Nanobody mutations against an SMI1 / KNR4 family protein from Methanobacterium

Target sequence (possibly one domain of the protein): MKESYPDQFMVSYENKKKSYLFNLKWEDTHLVLKELSDDQPDMQENITPTASEWLDFWHRMDEIGIWDWYGEYIMTCSDACMEGDEWEIHILYGDVRIESYGANSYPSTFREFVKSLEELTGVVIEFIQED

Starting nanobody (VHH, 119 residues): QVKLEESGGGLVQAGRSLRLSCAASEHFSRFAPIGWFRQAPGKERESVAVIDLSERTISYADSVKGRFTISRDNAKKTLYLQMNSLKPEDTAVYYCAAATVKNRDEWSWGQGTQVTVSS

Here is the predicted structure of the unmutated complex.
């Protein structure tokens, strides 16, 4: 374990039905969080998680098996043409990497990933998953 | 620094309705739990209705289930408590309170609004 910070970190989530966009990107020394919604002014904030918070996050990523997620999780348009969400993840941390994209489809541990992001950033992400 | 301000309290006859509002100084995305609490004279503060935004849950005290409804308006940063079929035992000071995602044990509290239900 060399450092607590990622080499690359970008997470994007969009719910088109609710006109909601969440974007989180590592910019050298901090995360830039952007949140866009029809019912609120745009929000942008710099977040600097502590080294301990980053290490907890990476431990959670190992536990959920994020590094083994598929590159794509796509529901066919004939099933999901009414609305939906899209998400995209690009993470490089030392020698592990994940690049994954989804539309209306998710790995089984996606909720745990979203919760981990909330703990890292202190911001609730409006992820809607139908049960 | 979270600031919470309640409004909508007052004197009301039993059986009637009242709606409380709580204006928050921050976007609701900053809160894990946010909700309503009350304290009657001589009693300890008790939870009434709480939304946990991180866990996607809503909980109510047994004594208010079916009569009270908590809701929120993200655009207005306002939490509501709709109180129907009020009873004299609902008489209390009602507080809005919230905690952040990272610090769920440190609640911020409003100043409170008095609700008095007469027979």
């Amino acid at each position: 374990m060399k450092e607590s910070y990622p080499d690359q970190f970008m997470v994007s989530y969009e719910n088109k039905k609710k006109s909601y966009l969440f974007n989180l990107k590592w910019e050298d020394t901090h995360l830039v969080l952007k949140e866009l919604s029809d019912d609120q002014p745009d929000m942008q904030e710099n977040i600097t998680p502590t080294a301990s918070e980053w290490l907890d996050f990476w431990h959670r990523m190992d536990e959920i098996g994020i590094w083994d997620w598929y590159g794509e999780y796509i529901m066919t348009c004939s099933d999901a043409c009414m609305e939906g969400d899209e998400w995209e993840i690009h993470i490089l941390y030392g020698d592990v990497r994940i690049e994954s994209y989804g539309a209306n489809s998710y790995p089984s541990t996606f909720r745990e990933f979203v919760k981990s992001l909330e703990e890292l950033t202190g911001v609730v992400i409006e992820f809607i998953q139908e049960d | 620094q979270v600031k919470l301000e309640e409004s909508g309290g007052g004197l009301v006859q039993a059986g009637r309705s009242l709606r409380l509002s709580c204006a928050a100084s921050e976007h609701f995305s900053r809160f894990a739990p946010i909700g309503w609490f009350r304290q009657a004279p001589g009693k300890e503060r008790e939870s009434v209705a709480v939304i946990d935004l991180s866990e996607r849950t809503i909980s109510y005290a047994d004594s208010v289930k079916g009569r009270f409804t908590i809701s929120r308006d993200n655009a207005k940063k306002t939490l509501y408590l709709q109180m129907n079929s009020l009873k004299p035992e609902d008489t209390a000071v009602y507080y809005c309170a919230a905690a952040t995602v990272k610090n769920r044990d440190e609640w911020s509290w409003g100043q409170g609004t008095q609700v008095t239900v007469s027979s």

The site on the target includes a helix bearing Arg111, Lys115, Glu118 and Glu119, and the loop that follows it, from Gly122 to Ile128. It also takes in Glu53 on another helix and a stretch of strand and loop from Glu35 to Glu45. The surface is largely acidic, with nonpolar residues such as Pro41, Met43, Val123 and Val124 among the charges.

All structures and binding outcomes here come from computation, and none is measured. Residues are numbered sequentially along each chain, without an antibody numbering scheme. Every mutation is in the nanobody, and each trial is built on and compared with the baseline, the best design up to that point. The first baseline is the starting nanobody, which cannot be placed on the target with confidence.

Trial 1. R56H, in CDR2, outperforms the starting design in silico. With Arg56 there is no reliable complex to inspect. His56 hydrogen-bonds to the backbone of target Phe127 and rests against Ile128. A compact ring that offers both a polar nitrogen and a flat face plausibly suits this loop better than a long, flexible cation. The His56 design becomes the baseline.

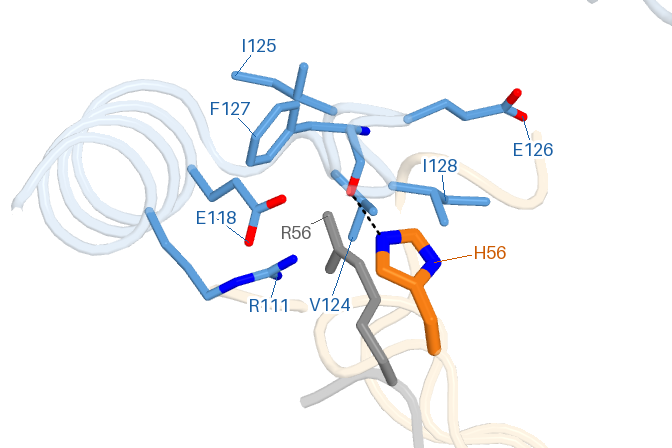
R56H near target Ile125, Phe127 and Ile128, with the old side chain in gray, the new one in orange and target residues in blue. The close-ups each come from a single predicted structure, whose polar contacts are dashed; only those that persist from model to model count as bonds in the text.

Trial 2. With H27F in CDR1 and S54Y in CDR2, predicted affinity falls sharply. In the baseline, His27 lies against target Pro41 and Met43, while Ser54 hydrogen-bonds to Lys115 and Glu118 on the helix. The variant has no dependable binding mode, so its new contacts cannot be read. Tyrosine may be too large for the space serine occupies, but either mutation could be responsible. Neither is kept.

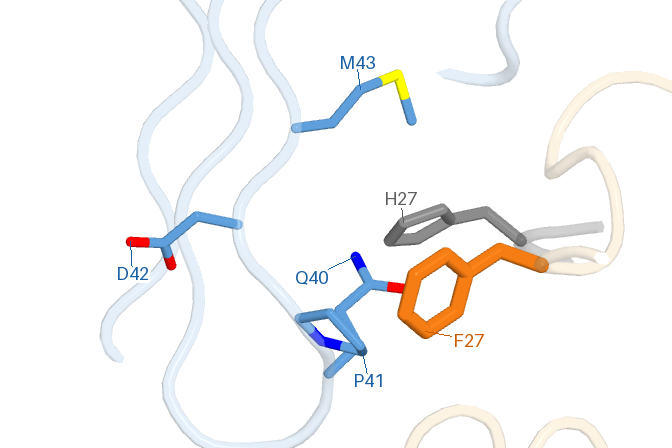
H27F, laid onto the baseline pose, beside target Gln40, Pro41 and Met43.

Trial 3. H27W and S29R, both in CDR1, give a design predicted to bind much better. Trp27 lies against target Gln40 and Pro41, where histidine met Pro41 and Met43. Ser29 offered a hydrogen bond to Glu35 and a backbone pairing with Val124. Arg29 keeps that pairing, forms a salt bridge with Glu35 and lays its long side chain among Glu35, Gln40, Met43 and Val123. It also hydrogen-bonds to the Pro41 backbone and, through its own backbone, to Gln40. Arginine appears well matched to a patch that is both acidic and nonpolar, although this trial cannot divide the credit. Both mutations enter the baseline.

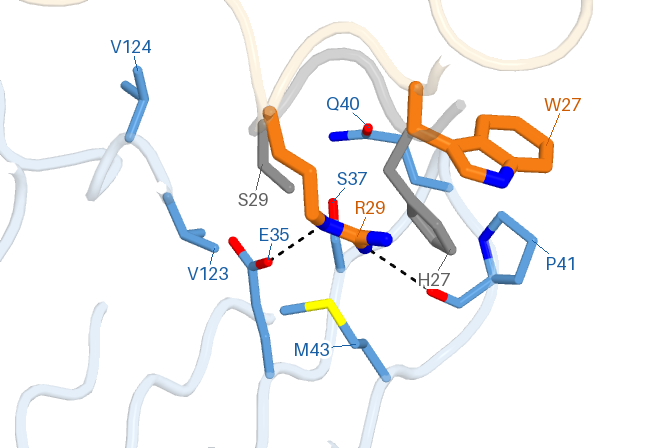
S29R and H27W with target Glu35, Gln40, Pro41, Met43, Val123 and Val124.

Trial 4. F31L, in CDR1, underperforms in silico. Phenylalanine and leucine alike only graze target Val124, and the differences appear elsewhere. Nanobody Trp27 loses Gln40, His56 loses Ile128, and Arg29 bonds to Gln40 through its side chain instead of its backbone, while Leu53 settles against Val124. These scattered shifts suggest that Phe31 supports the shape of the binding loops. It stays.

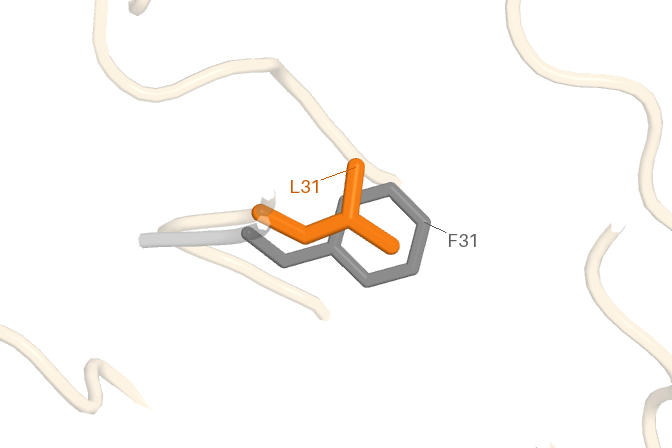
F31L, with no target residue near enough to be drawn.

Trial 5. Predicted affinity rises with P33V in CDR1 and S54Q in CDR2. Neither proline nor valine at 33 makes lasting contact with the target, and Gln54 hydrogen-bonds to target Glu118 just as Ser54 does in the baseline. The visible gain is in CDR3, where nanobody Lys102 adds a hydrogen bond to the backbone of target Glu119. A small adjustment of the loops is possible, but the contacts do not show which mutation helps. Both are carried forward.

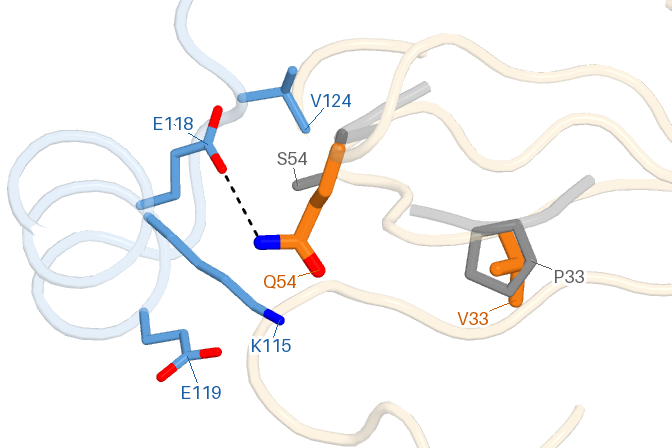
S54Q and P33V with target Lys115, Glu118, Glu119 and Val124.

Trial 6. Q54Y is predicted to bind much worse. Gln54 hydrogen-bonds to target Glu118. Tyr54 gives up that bond, leans on Lys115 and Glu118, and hydrogen-bonds to Glu119 and the Lys115 backbone. The richer set of contacts does not explain the result. Since tyrosine is also present in trial 2, a reasonable inference is that a bulky ring fits poorly against this helix. Gln54 remains.

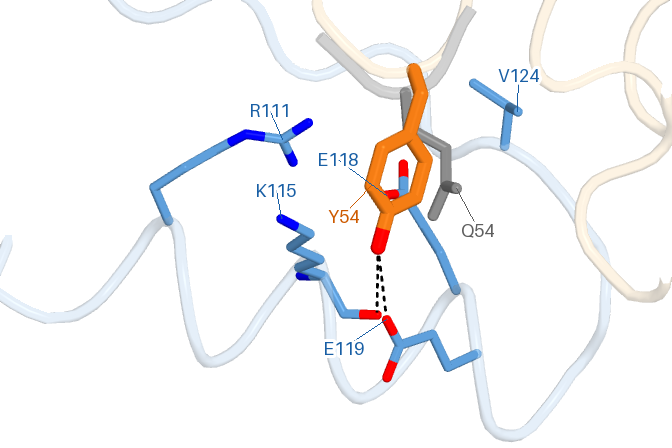
Q54Y beside target Lys115, Glu118 and Glu119.

Trial 7. H56K in CDR2 with K102V in CDR3 leaves predicted affinity about level. Lys56 hydrogen-bonds to the backbone of target Ile125, replacing the histidine's contacts with Phe127 and Ile128. Lys102 forms a salt bridge with target Glu53, bonds to the backbones of Glu119 and Leu120, and rests on Gly122, whereas Val102 only brushes Gly122. Losing so much at no net cost is surprising: either Lys56 compensates, or the Lys102 contacts are worth less than they appear. The baseline is unchanged.

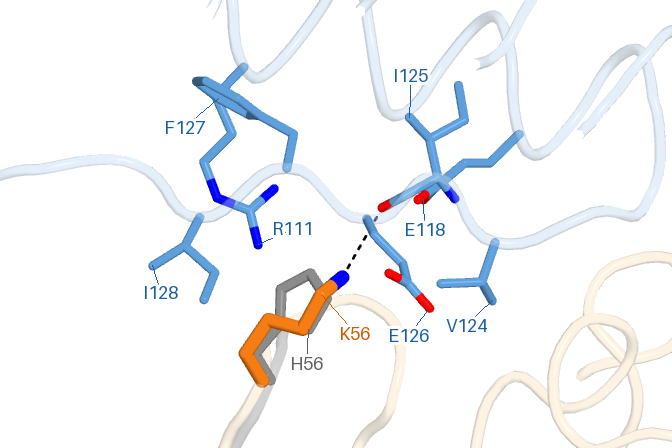
H56K near target Ile125, Phe127 and Ile128.

Trial 8. R29T in CDR1 and L53Y in CDR2 underperform by a wide margin in silico. Thr29 retains only the backbone pairing with target Val124, being too short and uncharged to replace arginine at Glu35. Tyr53 presses against Val124, which Leu53 scarcely reaches. Nanobody Trp27 also shifts from Gln40 to Met43, and Lys102 loses its bond to Glu119. Either mutation could account for the drop, and both are discarded.

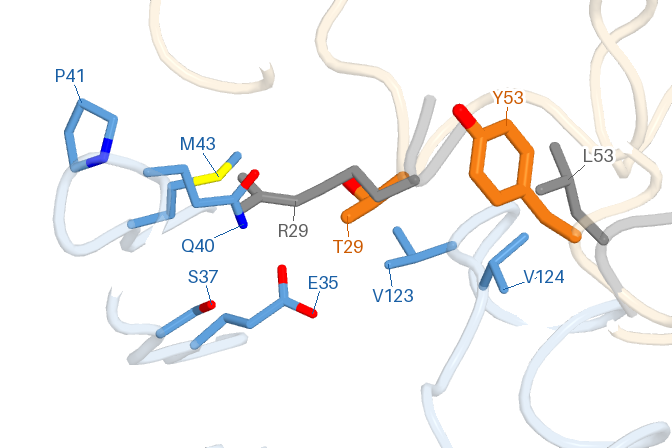
R29T and L53Y with target Glu35, Gln40, Met43, Val123 and Val124.

Trial 9. Predicted affinity falls with R29F and R30I in CDR1. Phe29 preserves the Val124 backbone pairing and contact with target Gln40, Met43 and Val123, but cannot form the Glu35 salt bridge. Arg30 pairs with target Glu45 and lies along Val123, while Ile30 makes only a glancing contact with Gly122. Removing positive charge opposite these glutamates probably costs more than nonpolar contact can repay. Both arginines stay.

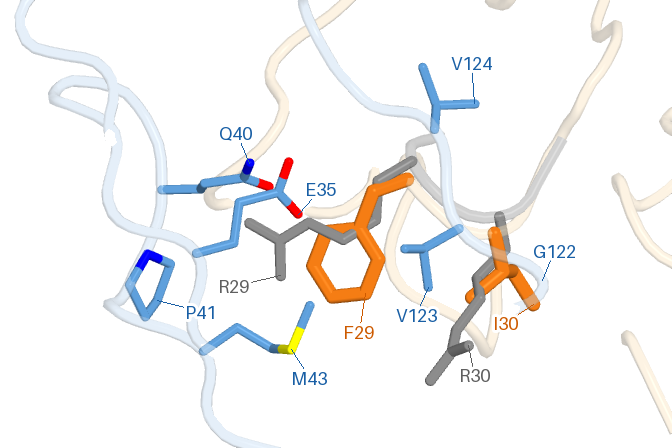
R29F and R30I with target Glu35, Gln40, Met43, Gly122 and Val123.

Trial 10. L53I performs about the same as the baseline in silico. Ile53 sits more fully against target Val124 than Leu53 does, with no other change in contacts. The two side chains match in size and are both nonpolar, and the closer approach seems to add little. Leu53 is retained.

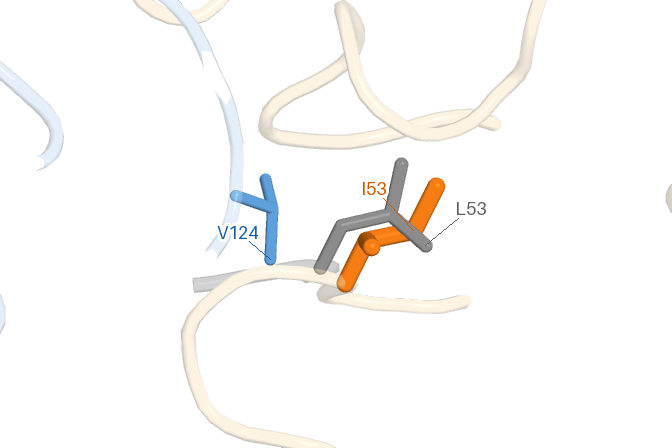
L53I beside target Val124.

Trial 11. The pair F28L in CDR1 and V101Q in CDR3 is predicted to bind far worse. In the baseline, Phe28 is only just in touch with target Gln40, while Val101 nestles against Glu118, Glu119 and Gly122 at the end of the helix. The variant cannot be positioned reliably. A longer, polar glutamine may not fit the valine's niche, or Phe28 may be needed to shape CDR1. Neither mutation is adopted.

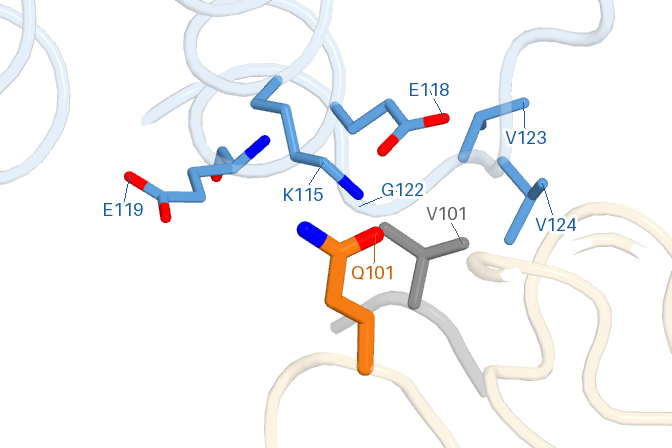
V101Q near target Glu118, Glu119 and Gly122.

Trial 12. With L53Y alone, predicted affinity falls steeply. Tyr53 again makes fuller contact with target Val124 than leucine, but nanobody Trp27 and the Arg29 backbone both lose their hold on Gln40. Because isoleucine reaches Val124 without penalty, the likely problem is the size of the ring, which may displace CDR1. This mutation could by itself explain the drop in trial 8. Leu53 stays.

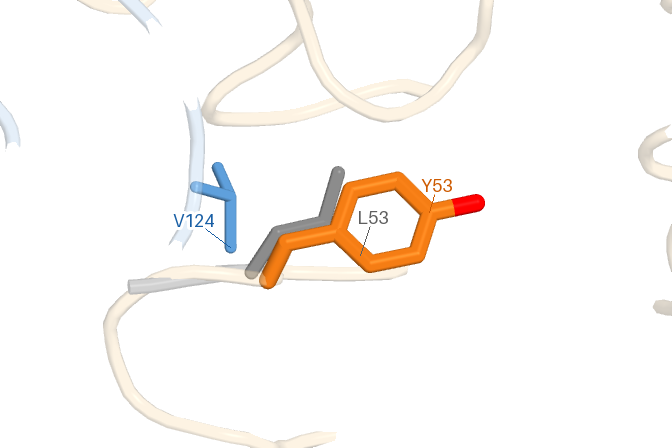
L53Y beside target Val124.

Trial 13. R29L with H56G strongly underperforms in silico. Leu29 keeps target Met43, Val123 and the Val124 backbone pairing, but gives up Glu35, Gln40 and Pro41. Gly56 has no side chain to reach Phe127 or Ile128. Nanobody Trp27 also loses Gln40, and Lys102 its bond to Glu119. Weakening CDR1 and CDR2 together may loosen the whole interface, and the baseline stands.

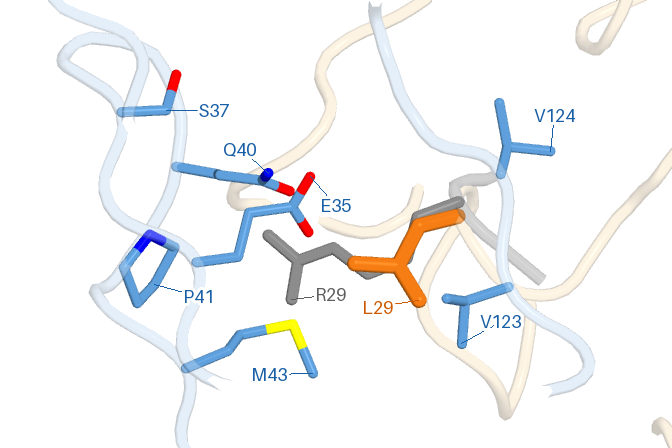
R29L with target Glu35, Gln40, Pro41, Met43 and Val123.

Trial 14. H56N and K102R yield a design predicted to bind worse. Asn56 makes no persistent contact, so the links to target Phe127 and Ile128 disappear. Arg102 keeps the Glu53 salt bridge, the Leu120 backbone bond and the contact with Gly122, missing only the bond to Glu119. The larger loss of contacts is at 56, making it the likelier cause, though it is not isolated. Neither mutation is kept.

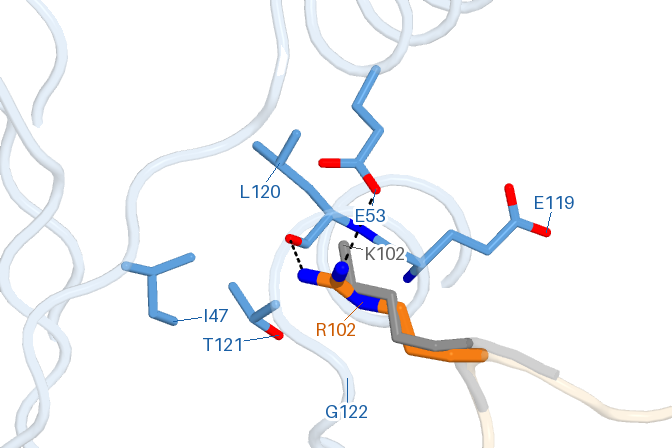
K102R with target Glu53, Glu119, Leu120 and Gly122.

Trial 15. Predicted affinity falls with R29Y and H56V. Tyr29 lies against target Met43 and Val123, keeps the Val124 pairing and finds a hydrogen bond to Glu45, but lacks arginine's contacts with Glu35, Gln40 and Pro41. Val56 has no polar group for the Phe127 backbone and does not stay on the target. The new hydrogen bond apparently cannot offset these losses, so the baseline holds.

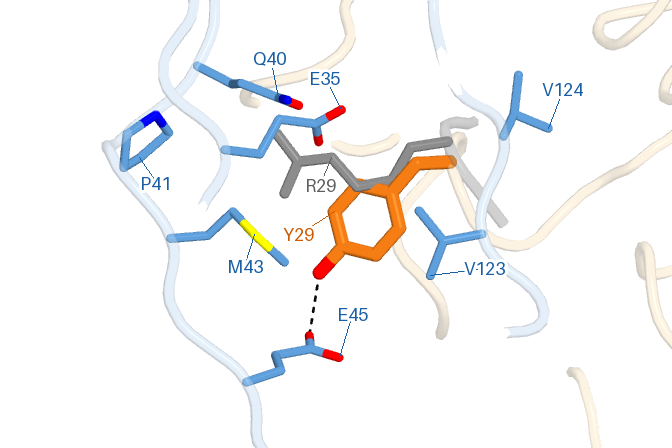
R29Y with target Glu35, Met43, Glu45, Val123 and Val124.

Trial 16. L53F with V101S is predicted to bind much worse. No trustworthy complex emerges, so what replaces Leu53 near target Val124, or Val101 against Glu118, Glu119 and Gly122, cannot be seen. Phenylalanine may crowd position 53 as tyrosine seems to, and serine offers less nonpolar surface than valine. Either could contribute, and both are set aside.

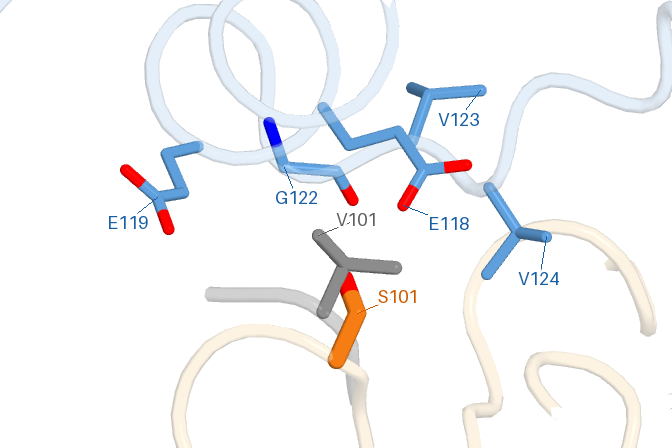
V101S near target Glu118, Glu119 and Gly122.

Trial 17. R29S, a return to the starting residue, underperforms in silico. Ser29 holds only the backbone pairing with target Val124, and the salt bridge and other arginine contacts are gone. Nanobody Trp27 moves from Gln40 to Met43, and Lys102 loses its Glu119 bond. As a single mutation, this shows that Arg29 itself contributes to predicted affinity, probably through both charge and reach. It is retained.

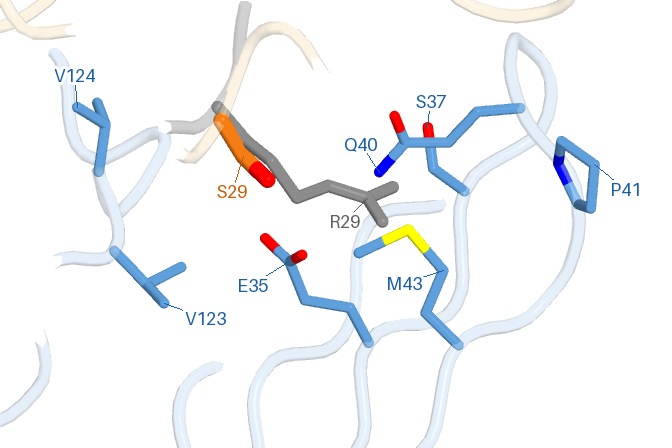
R29S with target Glu35, Gln40, Pro41, Met43, Val123 and Val124.

Trial 18. With H56N and K102M, the design is predicted to bind worse. Asn56 again fails to engage the target. Met102 still rests on target Gly122 but, lacking an amine, loses the Glu53 salt bridge and the backbone bonds to Glu119 and Leu120. Trial 14 gives a similar outcome with the charge intact, which points toward the shared H56N without proving it. The baseline is unchanged.

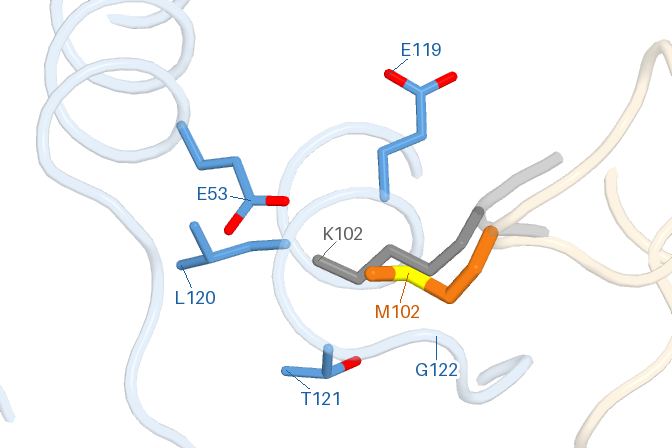
K102M with target Glu53, Glu119, Leu120 and Gly122.

The best design overall is the one from trial 5, carrying H27W, S29R, P33V, S54Q and R56H. It has a confidently modelled interface and is predicted to bind far better than the start.

Final nanobody: QVKLEESGGGLVQAGRSLRLSCAASEWFRRFAVIGWFRQAPGKERESVAVIDLQEHTISYADSVKGRFTISRDNAKKTLYLQMNSLKPEDTAVYYCAAATVKNRDEWSWGQGTQVTVSS

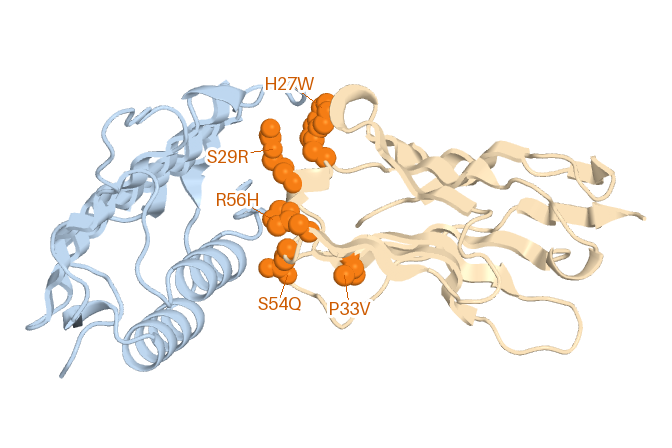
The whole final complex, with the target in pale blue, the nanobody in pale orange and side chains that differ from the start as orange spheres.

Against this target, the predictions favor a CDR1 with long, positive side chains facing the acidic strands. Nanobody Arg29 has the clearest support, pairing with target Glu35 while covering Met43 and Val123. Beside it, Arg30 meets Glu45 and the broad ring of Trp27 covers Gln40 and Pro41, though neither is tested alone. Phenylalanine is preferred to leucine at 31, despite little direct contact.

In CDR2, the predictions favor an aliphatic leucine or isoleucine at 53, a nonaromatic hydrogen-bonding residue such as glutamine at 54 for target Glu118, and a side chain at 56 that reaches the backbone of the Ile125 to Phe127 loop, as histidine does and lysine may. In CDR3, the compact, nonpolar Val101 fits the end of the helix, and Lys102 pairs with target Glu53, although the need for that charge is uncertain. Nanobody Glu55 bridges to target Lys115, and framework Asn74 and Ala75 hold target Asp39, but these positions are never varied.

The predictions disfavor tyrosine at 53 or 54, even where it adds contacts, and the loss of arginine at 29. On the weaker evidence of paired mutations, they also argue against glycine, valine or asparagine at 56 and polar replacements for Val101.